# Fitting a minibinder to a rhodanese-related sulfurtransferase

A methionine on a surface helix, with two aspartates close by, gives this site its mix of oily and charged chemistry. The target is a rhodanese-related sulfurtransferase from Candidatus Nanohaloarchaeota, or possibly one domain of it. All structures and binding effects here come from prediction, not measurement.

Target sequence: MDTITTEELQQLKDSGKPFRLVDVLSIDHFQEEHIQGAVNLPLSDIASEAMDRFDMNDEIIVYCKDKECSASPKAAAKLESIGFQNVKDYEEGLKGWKNAGKPTES

Starting binder, 91 residues: DNHVSPRMTRNLIKALERFAKVEDEEKTAIMLEDILEVLERLYRYTESEEVKRLVEQIVFYGEKYLETRDEKILKIVRELSAKLVEVLKAQ

Computed backbone of the complex, before any changes:
Amino acid sequence: MDTITTEELQQLKDSGKPFRLVDVLSIDHFQEEHIQGAVNLPLSDIASEAMDRFDMNDEIIVYCKDKECSASPKAAAKLESIGFQNVKDYEEGLKGWKNAGKPTES
Amino acid sequence: DNHVSPRMTRNLIKALERFAKVEDEEKTAIMLEDILEVLERLYRYTESEEVKRLVEQIVFYGEKYLETRDEKILKIVRELSAKLVEVLKAQ
């Protein structure tokens, strides 16, 4: 399973290339705070909803709270299992993004 | 109000076609388990009675395969999945 670092994610955002940044925690966590530009798709909804929301070849970056949060690697694995081709896990998550001084929204 | 989008249909067709080609038993079970969740959404929102009936059969036999790992049941699941692909492509 592929991962992406904070600087790689920043470079991707700066590049203007299309990608999907996906917060895989609950809607309540997402509404409280999420990485700028993220959409919400909770881990429990991925199998039932991802095929409606994304194309199989979309570049998809999943993340959750921090490096100890297992929801994002599980989300990446599930997306790959149902056929998504370009999935990366941003392991450092919301905490890593904030610690790097980067913008969030709510 | 939810529906079955053309995007979902295209993605599901691709997933079912990949499932038909998987040879590894553990990978087959993992993929099937996830595909069954997608099929439950398709069942809920499709307007096609033929699709609903196929999904009911795939879910029934798919769950039996996951419980038993009986290769004869897997063959039934794959035949029904191929039929579902044909029906979805015809829409």

In the starting model, the binder's first helix runs past target M51, D52, D55 and M56, while its second meets target A47, K78, S81 and I82. Each round mutates the current lead, the best binder so far, and is compared with it.

## Round 1: R7Y and D34M

Does this variant retain, exceed or fall short of the starting design's binding?

Prediction: It falls far short.

On helix 1, Y7 keeps the arginine's packing but loses its salt bridge to target D55 and hydrogen bond to the D52 backbone. On helix 2, M34 trades polar bonds with target K78 and S81 for nonpolar contact. Either loss could be responsible.

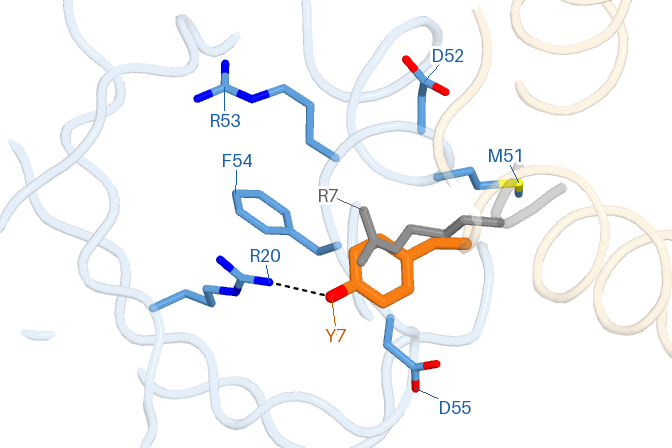
R7Y near target D52 and D55, with the old side chain gray, the new one orange and target residues blue. Only one of the repeated predictions is pictured each time, with dashes for its possible hydrogen bonds; the description keeps to bonds found in a majority of the models.

## Round 2: D34Y

Suppose D34Y alone is introduced. What happens to binding?

Prediction: It probably weakens.

Tyrosine rests against target K78, S81 and I82, but that apparently fails to repay the aspartate's lost salt bridge and hydrogen bond.

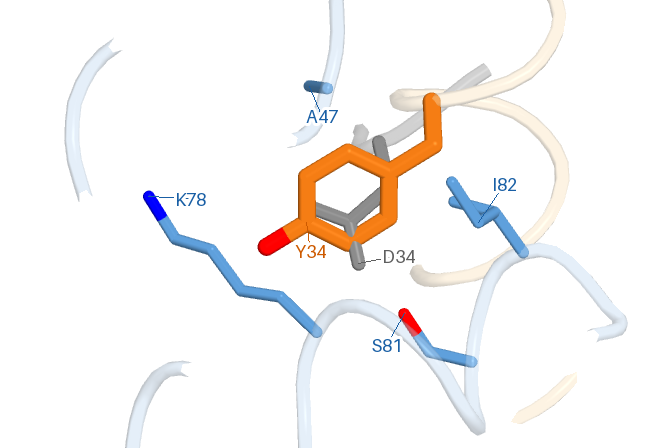
D34Y with target A47, K78, S81 and I82.

## Round 3: M8F

In which direction does M8F push binding?

Prediction: Upward, giving a new lead.

Like methionine, this helix 1 phenylalanine lies against target M51 and D52. A backbone hydrogen bond to M51 disappears, as does binder R10's salt bridge to target D55, so the contacts do not readily explain the gain. A rigid ring may simply fit better.

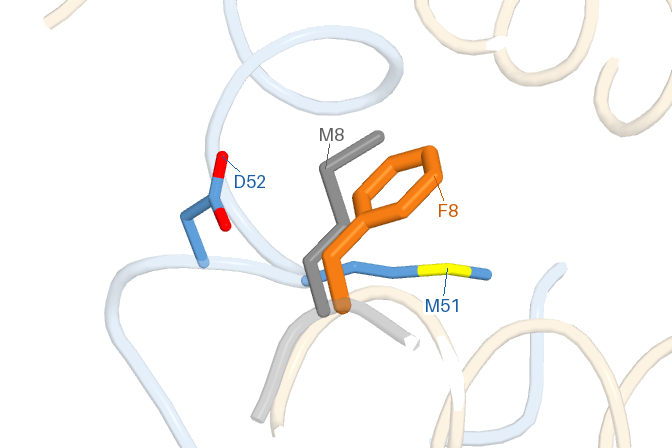
M8F beside target M51 and D52.

## Round 4: K14L and E33K

How does this pair compare with the current lead?

Prediction: It binds more strongly, and both mutations carry forward.

On helix 1, K14 only grazes target M56, whereas leucine settles against it, a natural hydrophobic pairing. Position 33 makes no lasting target contact either way. Leucine is the likelier contributor, though this round cannot separate them.

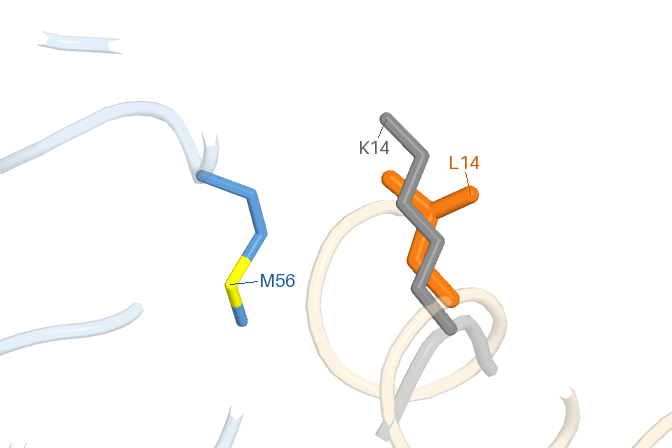
K14L beside target M56.

## Round 5: R18Y and V51A

What happens if the binder takes on R18Y and V51A?

Prediction: Binding probably changes little, and the lead stays.

Tyrosine gives up R18's contact with target Q85, suggesting that contact is worth little. The binder's own position 51, on helix 3, has no steady target contact before or after.

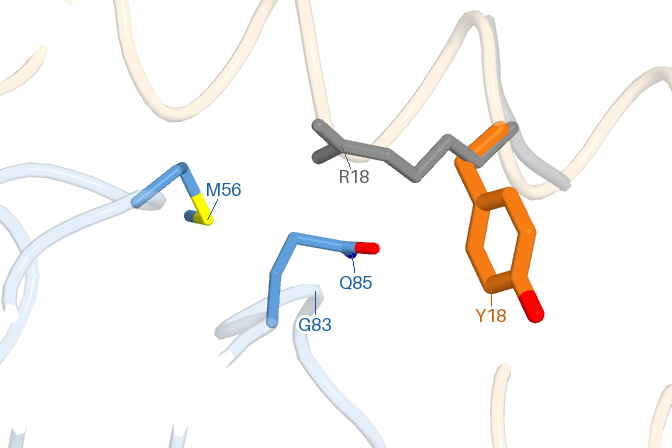
R18Y near target M56, G83 and Q85.

## Round 6: H3F, R7H and E37L

Which way do these mutations move binding?

Prediction: Sharply downward.

The variant has no reliable modelled pose, so its new contacts are unknown. In the lead, binder H3 is a loop residue without steady target contact, while R7 and E37 form salt bridges to target D55 and K78. Removing both charges is a plausible cause.

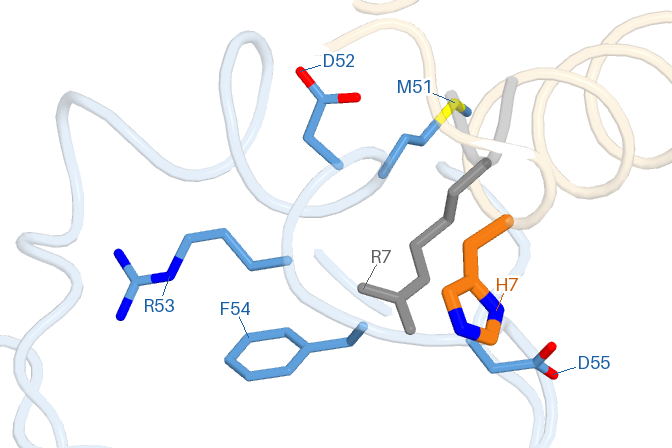
R7H with target M51 through D55.

## Round 7: R7E, R18K and D34S

Does this variant match, beat or trail the current lead?

Prediction: It trails by a wide margin.

Glutamate brings negative charge toward target D52 and D55 and loses the arginine's bonds. S34 still hydrogen-bonds to target S81 but cannot form the K78 salt bridge, and K18 only brushes target G83 and Q85. The charge reversal is a strong suspect, though not isolated.

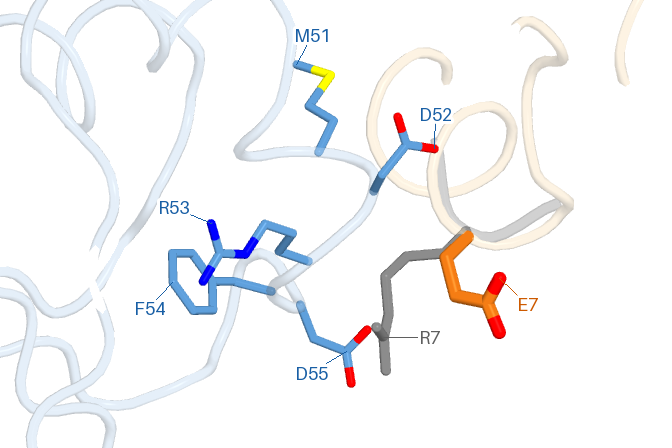
R7E near target D52 and D55.

## Round 8: I30Y and E37P

Suppose helix 2 receives I30Y and E37P. How does binding respond?

Prediction: It likely weakens.

Y30 makes fuller contact with target S81 than isoleucine does. P37, however, loses the salt bridge to target K78 and most contact with A47. Proline also lacks a backbone NH and may distort the helix.

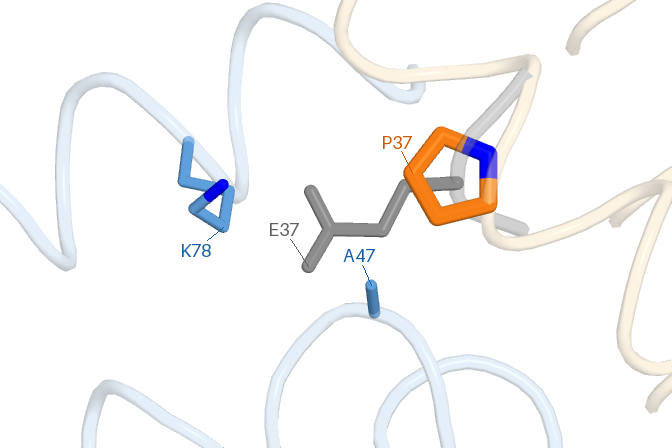
E37P near target A47 and K78.

## Round 9: D34Y

In which direction does D34Y push binding in the current lead?

Prediction: Downward.

Tyrosine now reaches target A47, M51 and I82, hydrogen-bonding to the A47 backbone. Yet binder positions 34 and 37 both lose their salt bridges to target K78, and binder V38 loses contact with target A47 and I82. The ring may be competing with valine for space.

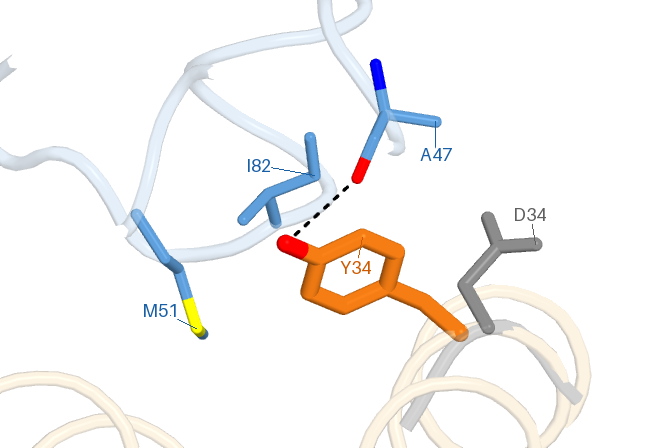
D34Y with target A47, M51 and I82, the old binder laid onto the new pose.

## Round 10: A15M, D34Y and V38A

Does this combination retain, exceed or fall short of the lead's binding?

Prediction: It exceeds it, and all three mutations carry forward.

On helix 1, M15 reaches target M51, M56 and I82, where alanine offers almost nothing. Shrinking V38 removes its contacts with target A47, M51 and I82, while Y34 covers A47, S81 and I82 in place of the aspartate's polar bonds. Since D34Y alone is unfavorable, its companions matter: A38 may make room, M15 may add packing, or both.

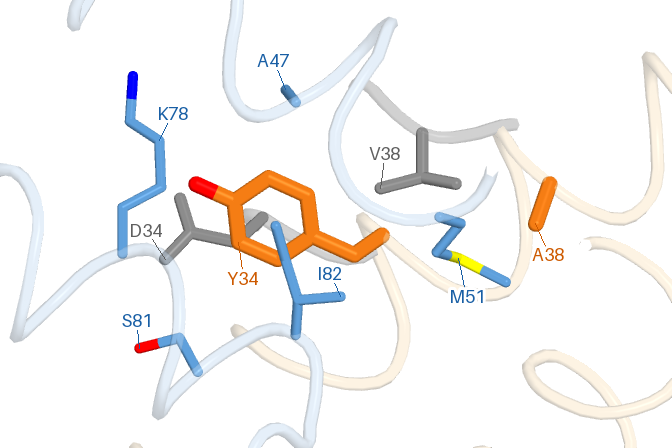
D34Y and V38A with target A47, M51, K78, S81 and I82.

## Round 11: Y34M

What happens to binding if methionine replaces Y34?

Prediction: It probably weakens greatly.

Methionine keeps only target I82, losing A47 and S81. This single change suggests that hydrophobicity is not enough, and that the ring's breadth matters here.

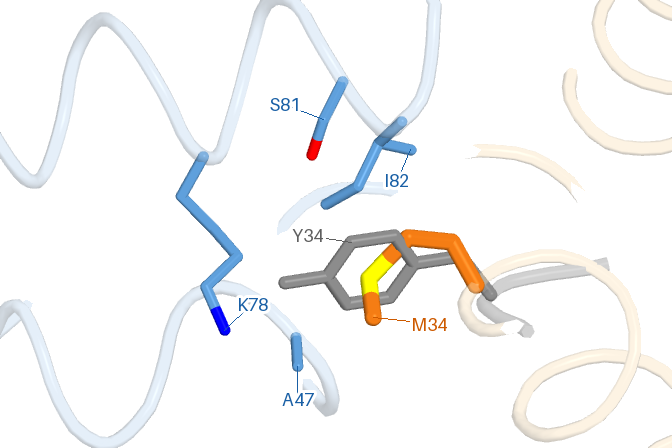
Y34M with target A47, K78, S81 and I82.

## Round 12: R7Y, R18Y and M31R

Where do these mutations send binding?

Prediction: Downward.

Y7 hydrogen-bonds to target R20 but gives up the D55 salt bridge and the bonds to the D52 and R53 backbones. Y18 keeps target N57 and Q85 while losing backbone bonds to M56 and G83. On helix 2, R31 adds a bond to the target S81 backbone that the methionine lacks. The gains apparently do not cover the losses.

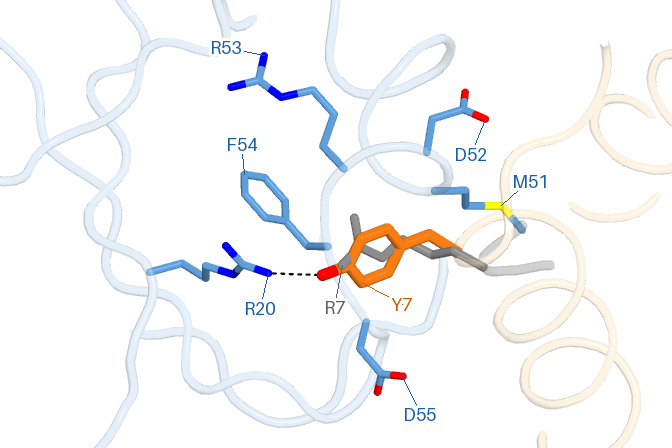
R7Y with target R20, D52, R53 and D55.

## Round 13: R7E, L12R and R41F

How does this variant measure up to the current lead?

Prediction: Its binding falls far short.

E7 has no lasting target contact, and F41 on helix 2 loses the salt bridge to target D52. R12, replacing a leucine that skims target M51, forms its own bridge to D52, but binder F8 loses M51. One new ion pair seemingly cannot offset this disruption.

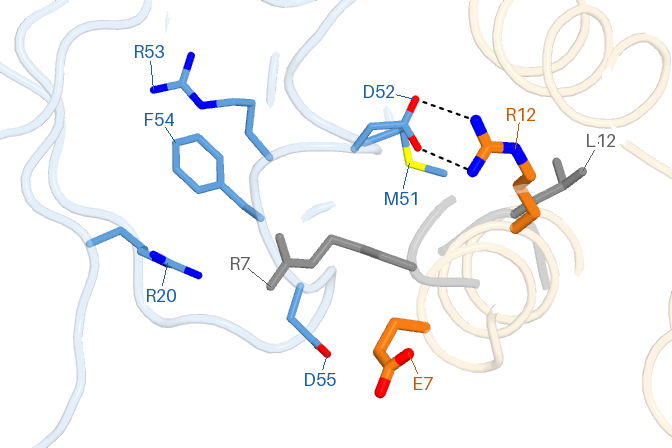
R7E and L12R near target M51, D52 and D55.

## Round 14: R18T

Suppose R18 becomes threonine. What happens to binding?

Prediction: Probably little change at all, so the lead stays.

Arginine's hydrogen bonds to target N57 and the M56 and G83 backbones vanish, leaving a faint touch on Q85. Water may replace these bonds cheaply.

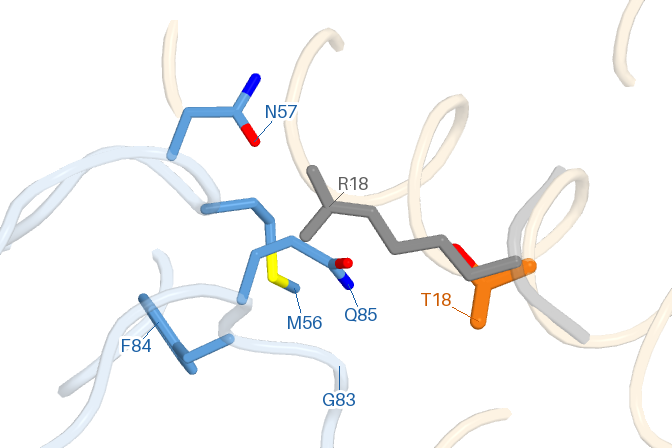
R18T near target M56, N57, G83 and Q85.

## Round 15: N11Q and Y34E

In which direction does this pair push binding?

Prediction: Steeply downward.

On helix 1, Q11 preserves asparagine's hydrogen bonds to the target M51, F54 and M56 backbones, but binder L14 loses M56. E34 bonds to target K78 and S81 while leaving A47. The longer glutamine may shift the helix, or the missing ring may be the cost.

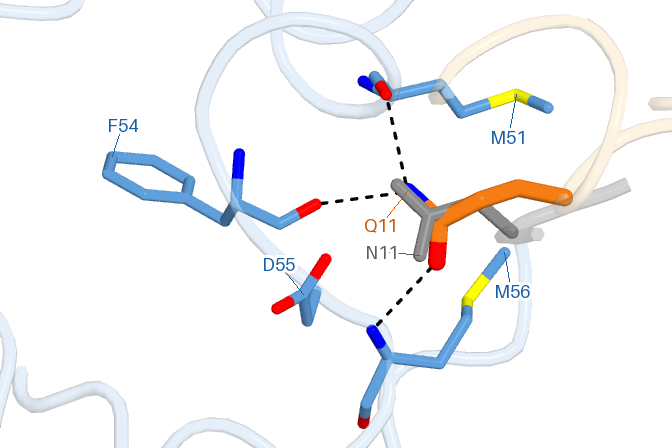
N11Q with target M51, F54, D55 and M56.

## Round 16: L14E

Does L14E retain, exceed or fall short of the lead's binding?

Prediction: It falls short.

Both side chains touch target M56, so chemistry is the likely difference: a carboxylate is a poor partner for methionine.

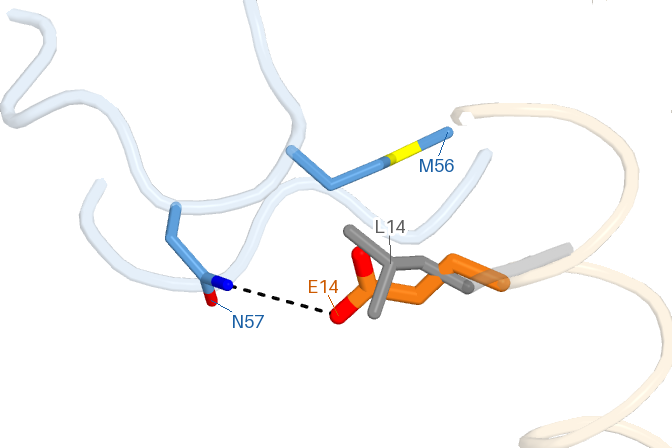
L14E beside target M56 and N57.

## The final design

The round 10 design is the best overall, carrying M8F, K14L, A15M, E33K, D34Y and V38A. Its interface is confidently modelled, and it is predicted to bind far better than the start.

Final binder: DNHVSPRFTRNLILMLERFAKVEDEEKTAIMLKYILEALERLYRYTESEEVKRLVEQIVFYGEKYLETRDEKILKIVRELSAKLVEVLKAQ

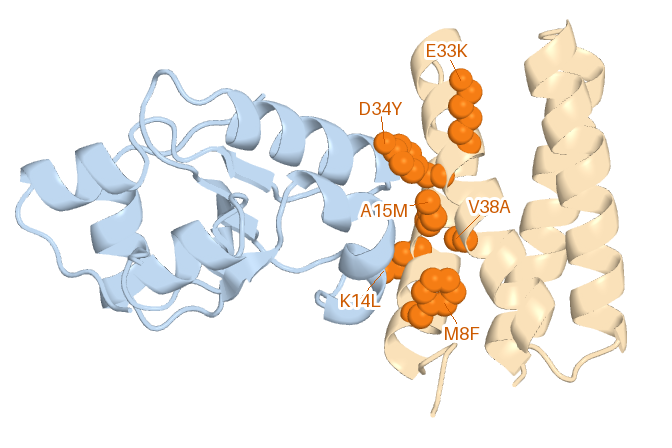
The final complex, with the target pale blue, the binder pale orange and side chains that differ from the start as orange spheres.

## What this target wants

The predictions favor hydrophobic cover for target M51, M56 and I82, supplied by binder F8, L14 and M15. They favor tyrosine at 34 across target A47, S81 and I82, but only in the design that also has M15 and a small residue at 38.

Around that patch, binder R7 and R10 pair with target D55, R41 pairs with D52, and N11 bonds to the target backbone. Every variant replacing R7 fares worse, although each carries other mutations too. Position 18 appears tolerant despite its hydrogen bonds.

The predictions argue against negative charge at binder positions 7 and 14, against methionine in place of Y34, and, less directly, against proline at 37 or lengthening N11.